The target was the ECF subfamily RNA polymerase sigma-70 factor from Sunxiuqinia.

Target sequence: MAEVAKGDLKAYRYLFDHHFADLCNFLLIYLHDRNLAEELALDIFAYVWEKREDIAIKSSFRNYLYTAAKNQAVSHFRKQQKHFFTDLGIEAPDAVDPISAEYILENEELQQMINNAIDSLPAQSKRIYQMAWEQNLSYKEIANELGLSVKTVENHVGIALRKLREKLRPYYKQIFVFWMISNFF

Starting binder sequence: SERRERLAEAIRDYRVLYDVFSDEAEEIVEEQGDDPDAKRKVRLLLTMAESFYKNYRRPQDEFNEVVREEN

The two are predicted to dock like this:
């Protein structure tokens, strides 16, 4: 990739020859249209050449390409499903810049978001919420174990869910894109 | 084991997302139930929640298999 950034056309063609078919096949699985898959893959490689001096590759070039492919697929899906993005107040990734970190979550980033949200819970609400899902306990079982009423347990679960919503809502755009990628790839 | 920990974390993450999106949809129904825009938003949130449910069920089934094999 460093050679491509310096304008080495042979390095660019080498990357094209080694990745283009796989990138098309990846897009085809999602898009179900070979001509569109080829067009978007070509658009990605054209963007790499045009912006070669400005592109910051933080991981492997393969990861860069597949992130770009996911962004293009989401942008295309948004055009067909405009109400989804409008209903959530989400703007689709810019098709001109197929790599926008703003919308792409990795599994580790999602995990950290979830950890932070859970850690923000009040201590007893956190305990009760974790008992419900970690130990698979009913609210009656939790109430018996903690010496609380079932109503009190229900109230703590409500507090936990409200707080989790508040902490995660700023990230709904990224979670929505993560969901789209996970379900369509 | 490392595999067991990885599966447990995935189960937790998808479970939290399922709970959060289901709860958001319920709040919208209670507050805005007749509004057509609210109904579309609820449908999207429930579609996402159902998907997260399936994703945590799949890791949970795999986790149960790993535990059974280790015993």
């Amino acid at each position: 990739m460093a050679e491509v950034a310096k304008g080495d056309l042979k390095a660019y063609r080498y990357l094209f020859d080694h990745h283009f078919a796989d990138l098309c096949n990846f897009l085809l699985i999602y898009l179900h249209d070979r001509n569109l898959a080829e067009e978007l893959a070509l658009d990605i490689f054209a963007y790499v050449w045009e912006k070669r001096e400005d592109i910051a590759i933080k991981s492997s070039f393969r990861n860069y390409l597949y992130t770009a492919a996911k962004n293009q697929a989401v942008s295309h899906f948004r055009k067909q499903q405009k109400h989804f993005f409008t209903d959530l107040g989400i703007e689709a990734p810019d098709a001109v810049d197929p790599i926008s970190a703003e919308y792409i979550l990795e599994n580790e980033e999602l995990q950290q978001m979830i950890n932070n949200a859970i850690d923000s819970l009040p201590a007893q609400s956190k305990r009760i919420y974790q008992m419900a899902w970690e130990q698979n306990l009913s609210y009656k079982e939790i109430a018996n174990e903690l010496g609380l009423s079932v109503k009190t347990v229900e109230n703590h679960v409500g507090i936990a869910l409200r707080k989790l919503r508040e902490k995660l809502r700023p990230y709904y755009k990224q979670i929505f894109v993560f969901w789209m990628i996970s379900n369509f790839f | 084991s490392e595999r067991r920990e990885r599966l447990a974390e995935a189960i937790r993450d998808y479970r939290v997302l399922y709970d959060v999106f289901s709860d958001e949809a319920e709040e919208i129904v209670e507050e805005q139930g007749d509004d057509p825009d609210a109904k579309r938003k609820v449908r999207l949130l429930l579609t996402m929640a159902e998907s997260f449910y399936k994703n945590y069920r799949r890791p949970q089934d795999e986790f149960n298999e790993v535990v059974r094999e280790e015993n």

None of these binders was made or tested, so all structures and binding effects are predictions.

## Trial 1: Arg40 and Gln60

Glutamine in place of the binder's Arg40 and arginine in place of Gln60 gave a predicted gain, and this variant became the parent sequence. Position 40 went from grazing target Asp87 to grazing Gln81, while Arg60 just reached target Asn136. Such faint contacts did not explain the improvement.

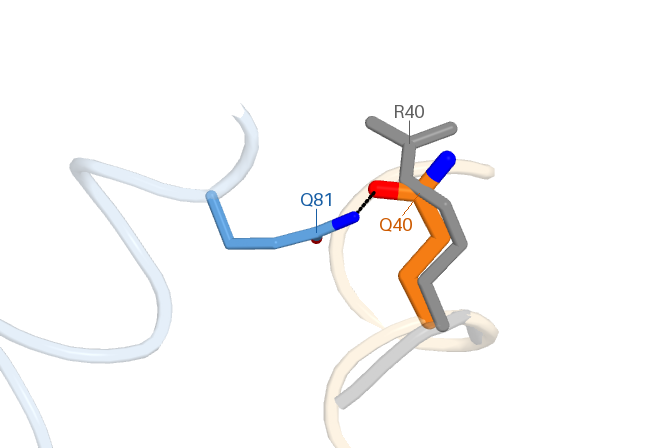
Glutamine (new side chain, orange) in place of Arg40 (old, gray), with target Gln81 (blue). In every panel, a dashed line is a polar contact in that particular model; the text goes by what most predictions agree on, which may be fewer bonds.

## Trial 2: Gln32 and Leu44

With arginine in place of Gln32 and phenylalanine in place of Leu44, the predicted effect was positive, and both were kept. Leucine had rested against target Phe84, Phe176 and Trp179. The larger ring left Trp179 but added Phe77, Gln80, Gln81 and Phe85. Position 32 made no lasting contact in either model, so a fuller fit to this aromatic patch was the likelier cause.

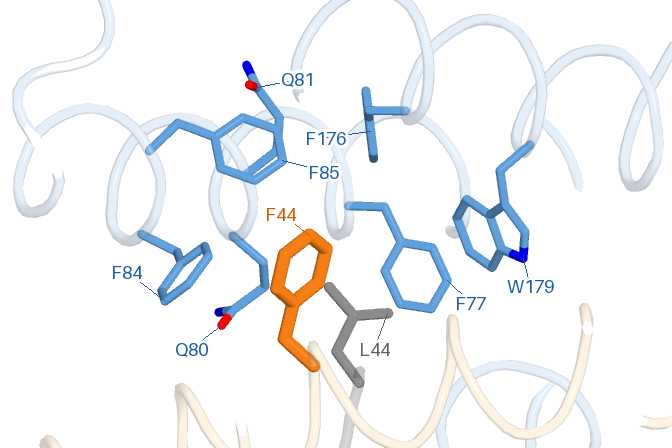
Phenylalanine in place of Leu44, with target Phe77, Phe84, Phe176 and their neighbors.

## Trial 3: Arg12, Asp13, Glu27 and Pro59

Lysine in place of Arg12, serine in place of Asp13, aspartate in place of Glu27 and alanine in place of Pro59 produced a predicted gain, and all entered the parent sequence. Lys12 preserved the hydrogen bond to target Asn115 and the packing against Ile118 and Trp133, and also reached Ile114. Ser13 drew back from target Gln111 and Ile114, perhaps helping by removing a charge from a hydrophobic surface. Asp27 kept the salt bridge to target Arg165, and position 59 stayed off the interface. No substitution could be credited alone.

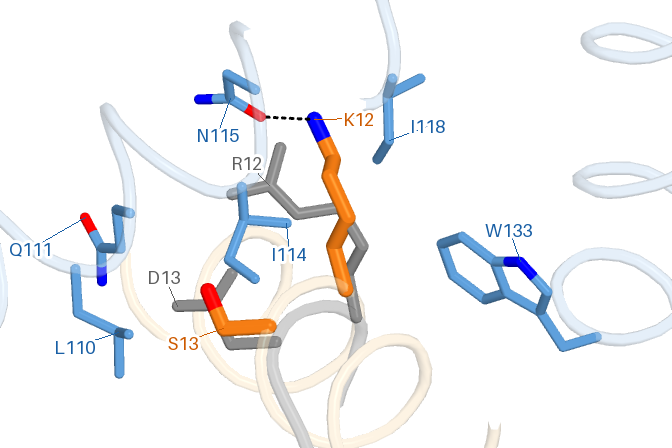
Lysine in place of Arg12 and serine in place of Asp13, with target Ile114, Asn115 and Trp133.

## Trial 4: Arg6 and Glu9

Glutamine in place of Arg6 and valine in place of Glu9 had a neutral predicted effect, leaving the parent sequence unchanged. Position 6 lost a glancing contact with target Gln111. Valine still lay against Gln111 but could not hydrogen bond to target Asn115, suggesting that this bond contributed little.

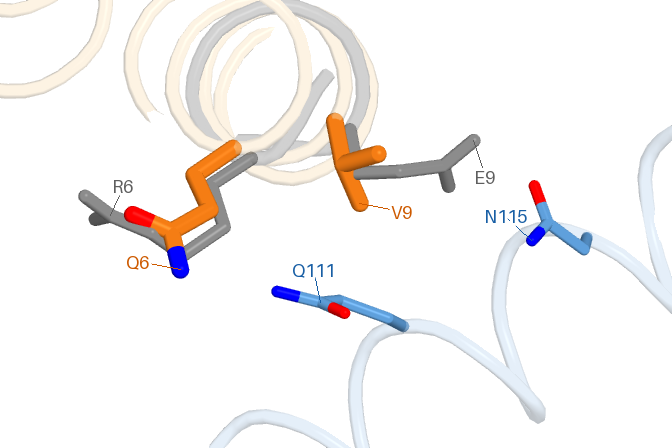
Glutamine in place of Arg6 and valine in place of Glu9, with target Gln111 and Asn115.

## Trial 5: Glu9 and Gln40

Aspartate in place of Glu9 and serine in place of Gln40 brought neither a predicted gain nor a loss, and were dropped. The shorter acid stayed against target Gln111 but lost Asn115, while serine turned a light touch on target Gln80 into a hydrogen bond. These changes may have been minor, or may have canceled.

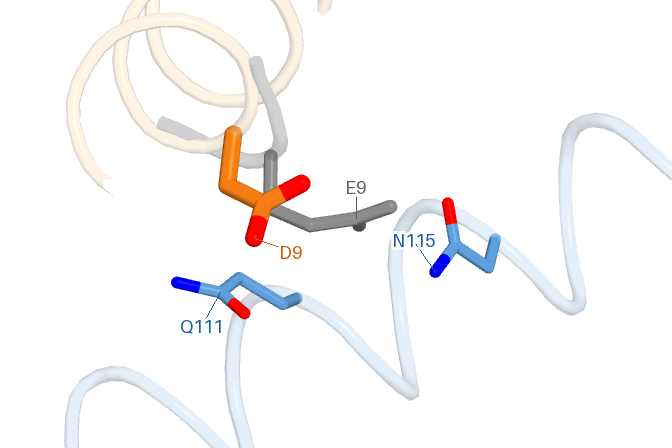
Aspartate in place of Glu9, with target Gln111 and Asn115.

## Trial 6: Glu9 and Asp23

For histidine in place of Glu9 and serine in place of Asp23, the predicted effect was neutral, so the parent sequence stood. Position 9 again lost its bond to target Asn115. Asp23's packing against target Leu161 and salt bridge to Arg165 gave way to a hydrogen bond with that arginine. The binder's Glu24 and Asp27 probably supplied enough negative charge.

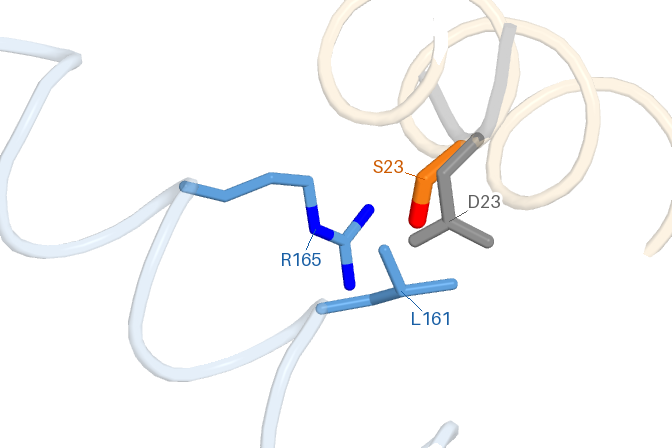
Serine in place of Asp23, with target Leu161 and Arg165.

## Trial 7: Ile11 and Ser51

Leucine in place of Ile11 and histidine in place of Ser51 left predicted binding about level and were not kept. Position 11 lost contact with target Trp133. Histidine gave up serine's hydrogen bonds to target Trp179 and Asn183, but packed against both and bonded to Ser182, which may have compensated.

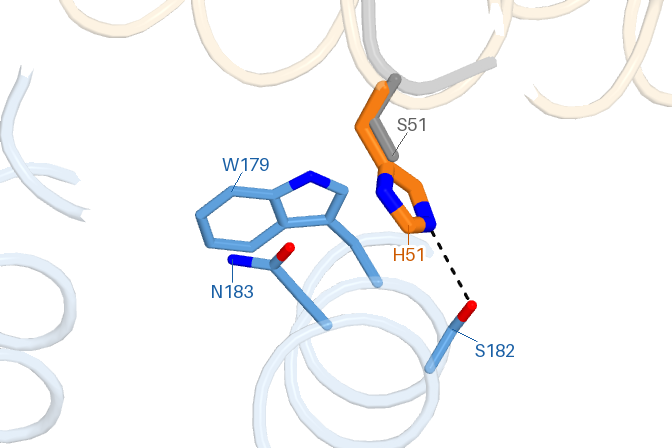
Histidine in place of Ser51, with target Trp179, Ser182 and Asn183.

## Trial 8: Lys41 and Phe44

The predicted effect of alanine in place of Lys41 and methionine in place of Phe44 was neutral, and neither was adopted. Alanine lost the salt bridge to target Asp87 and the contact with His83. Methionine still reached target Phe77, Gln80, Phe84 and Phe176, suggesting that a long, flexible hydrophobic chain could stand in for the ring.

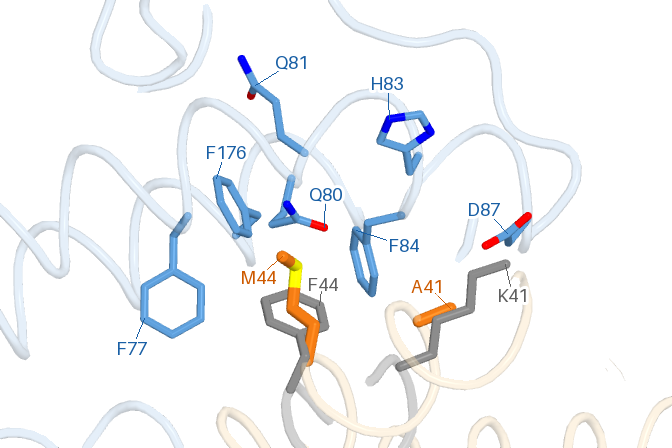
Alanine in place of Lys41 and methionine in place of Phe44, with target Phe77, Phe84, Asp87 and Phe176.

## Trial 9: Pro36 and Leu45

Glutamate in place of Pro36 and alanine in place of Leu45 made no clear predicted difference, and the parent sequence remained. Position 36 stayed clear of the target. Alanine met target Phe84 as leucine had, so the extra bulk appeared unnecessary.

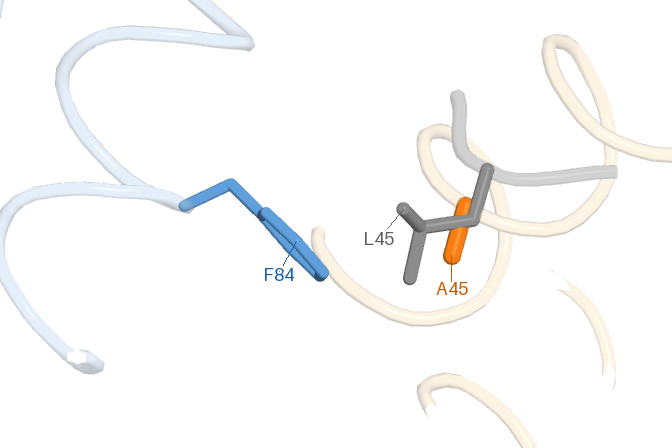
Alanine in place of Leu45, with target Phe84.

## Trial 10: Tyr14, Leu17, Asp37 and Leu45

This trial put glycine in place of Tyr14, isoleucine in place of Leu17, tyrosine in place of Asp37 and phenylalanine in place of Leu45. The result was a predicted loss, and all were discarded. Ile17 retained target Leu110, Ile114 and Ile175, while position 45 switched from target Phe84 to Tyr172. Gly14 and Tyr37 made no lasting contact, and binder Arg32 lost a salt bridge it had by then formed with target Asp87. Glycine may also have destabilized the first helix, but the causes could not be separated.

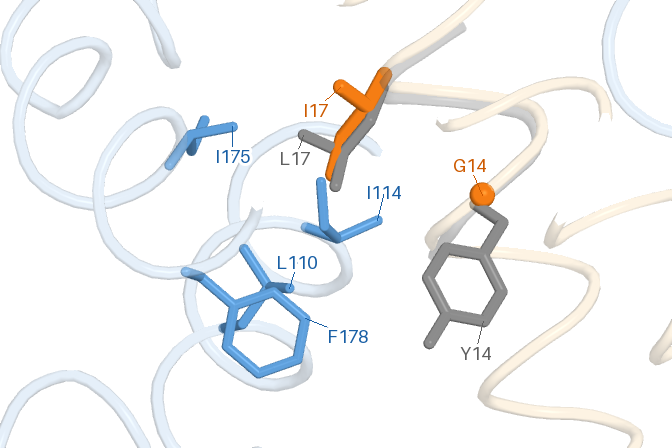
Glycine in place of Tyr14 and isoleucine in place of Leu17, with target Leu110, Ile114, Ile175 and Phe178.

## Trial 11: Arg6 and Arg15

With lysine in place of Arg6 and glutamine in place of Arg15, the predicted effect was neutral, and neither was retained. Lys6 lost touch with target Gln111, while position 15 stayed against target Trp133. That tryptophan exchanged binder Ile11 and Lys12 for Tyr18 and Asp19, apparently an even trade.

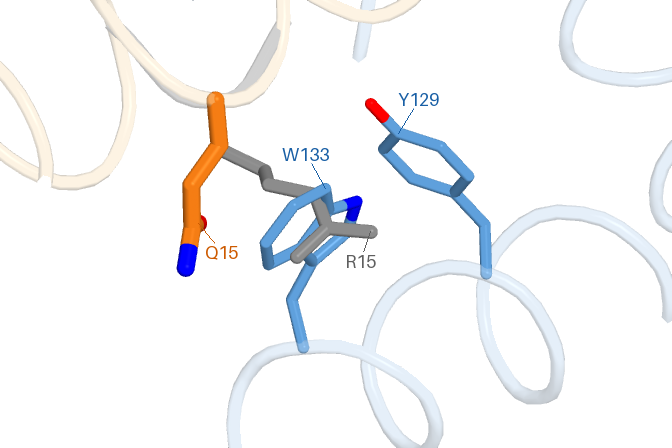
Glutamine in place of Arg15, with target Tyr129 and Trp133.

## Trial 12: Lys12 and Ser51

Phenylalanine in place of Lys12 and valine in place of Ser51 caused a large predicted loss and were rejected. Phenylalanine kept target Ile114 and Ile118 but lost Trp133 and the bond to Asn115. Valine touched target Trp179 and Asn183 but had no hydroxyl to bond with them. Removing these polar partners plausibly hurt, though either substitution could have dominated.

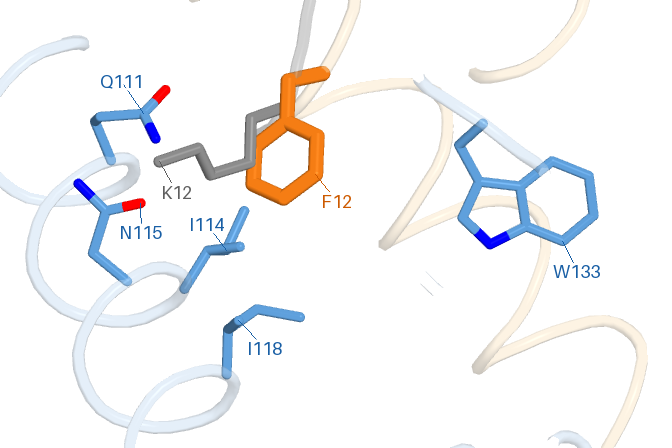
Phenylalanine in place of Lys12, with target Ile114, Asn115, Ile118 and Trp133.

## Trial 13: Lys12 and Met48

Glutamate in place of Lys12 and arginine in place of Met48 had a strongly negative predicted effect, so the parent sequence stayed. The variant could not be placed reliably on the target, leaving its contacts unknown. Met48 had nestled against target Phe176 and Trp179, where burying a charge would probably be costly. The charge reversal at position 12 may also have contributed.

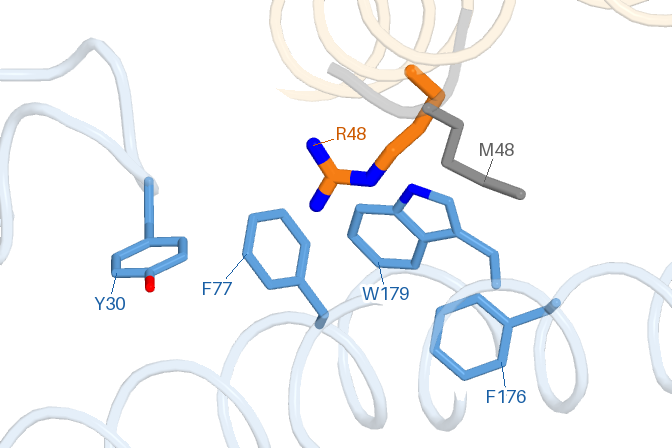
Arginine in place of Met48, overlaid on the parent's pose, with target Tyr30, Phe77, Phe176 and Trp179.

## Trial 14: Ile28 and Tyr56

Tryptophan in place of Ile28 and aspartate in place of Tyr56 led to a predicted loss and were set aside. Isoleucine had leaned on target Phe84, whereas tryptophan merely brushed Asp87, perhaps being too bulky for the same space. Target Trp133 also lost its faint contact with binder position 56 and its packing with Ile11, so both substitutions may have mattered.

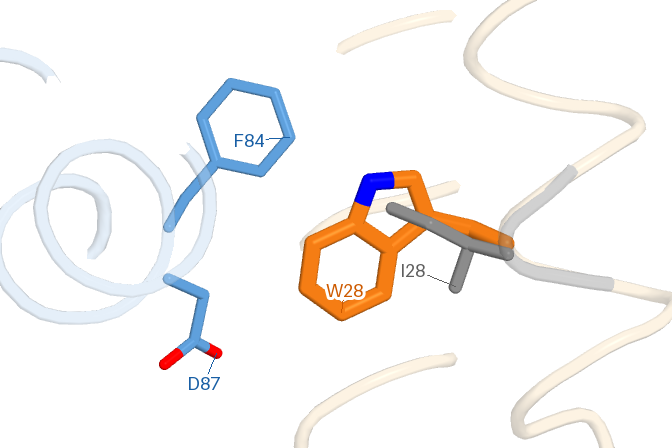
Tryptophan in place of Ile28, with target Phe84 and Asp87.

## Trial 15: Glu9 and Arg43

Aspartate in place of Glu9 and glutamine in place of Arg43 left the prediction essentially flat and were not carried forward. Asp9 again missed target Asn115. Gln43 gave up the salt bridge to target Asp33 and only skimmed Leu31 and His32, suggesting that this charge pair was dispensable.

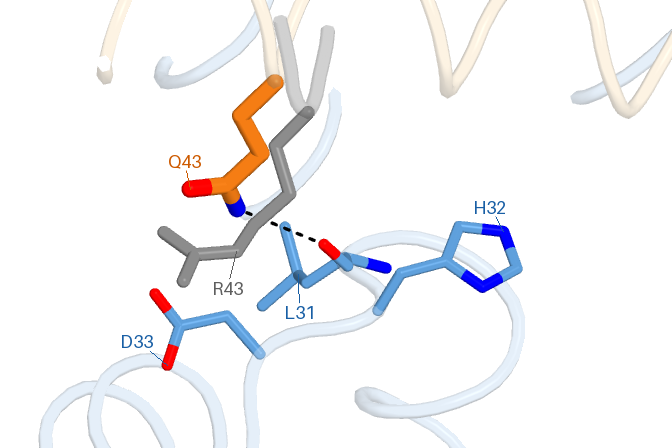
Glutamine in place of Arg43, with target Leu31, His32 and Asp33.

## Trial 16: Asp23, Asp37, Arg43 and Met48

Proline in place of Asp23, glycine in place of Asp37, lysine in place of Arg43 and glutamate in place of Met48 gave a large predicted loss, and none was kept. The binder shifted, its first helix picking up target Ile104 and Leu105. Pro23 lost the salt bridge to target Arg165, Gly37 made no contact, and Lys43 left target Asp33 for the similarly positive Arg62. Glu48 kept target Trp179 but lost Phe176. A proline within a helix and a charge against aromatic rings were both plausible causes.

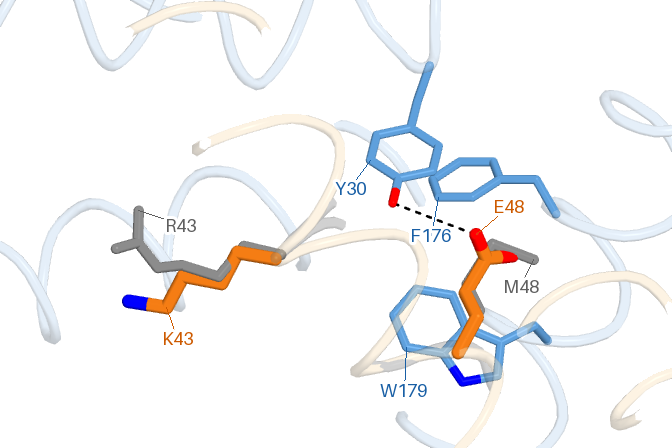
Lysine in place of Arg43 and glutamate in place of Met48, with target Tyr30, Phe176 and Trp179.

## Trial 17: Glu9 and Phe52

With methionine in place of Glu9 and leucine in place of Phe52, the predicted effect was negative, and both were dropped. Met9 kept target Gln111 and lost Asn115, just as the neutral variants had. That pointed toward position 52, where the ring had packed against target Ile175 and Trp179 and the smaller leucine only grazed Phe178.

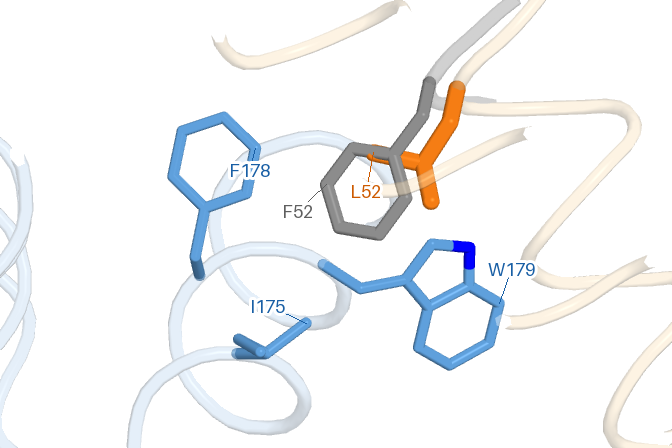
Leucine in place of Phe52, with target Ile175, Phe178 and Trp179.

## What the predictions favored

The best design came from trial 3 and carried all the substitutions of the first three trials, for a large predicted gain over the start and a confidently modeled interface.

Final binder sequence: SERRERLAEAIKSYRVLYDVFSDEAEDIVEERGDDPDAKQKVRFLLTMAESFYKNYRRARDEFNEVVREEN

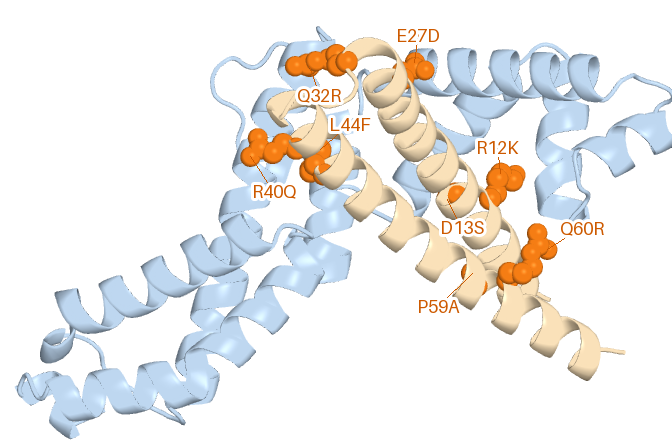
The final complex, with the target pale blue, the binder pale orange and the substituted side chains as orange spheres.

On the binder's first helix, the predictions favored lysine at 12, whose long chain packed against target Ile114, Ile118 and Trp133 while its polar tip bonded to Asn115. Hydrophobic Val16, Leu17, Val20 and Phe21 covered the surface around target Ile114, Leu164, Tyr172 and Ile175. Beside them, Asp19 bonded to target Tyr129, and acids at 23, 24 and 27 met target Arg165. Positions 16, 19, 20, 21 and 24 were never varied, so their importance rested on contacts alone.

Against the target's aromatic patch of Phe77, Phe84, Phe176 and Trp179, the predictions favored isoleucine at binder position 28, phenylalanine or methionine at 44, methionine at 48, a hydrogen-bonding side chain at 51 and phenylalanine at 52. Positions 6 and 9 and the salt bridges from 23, 41 and 43 tolerated change.

Because substitutions always came in groups, the cautions are inferences. The predictions argued against a charge at 48, aromatic or acidic residues at 12, valine at 51, much more bulk at 28, a smaller side chain at 52, and glycine or proline within the first helix.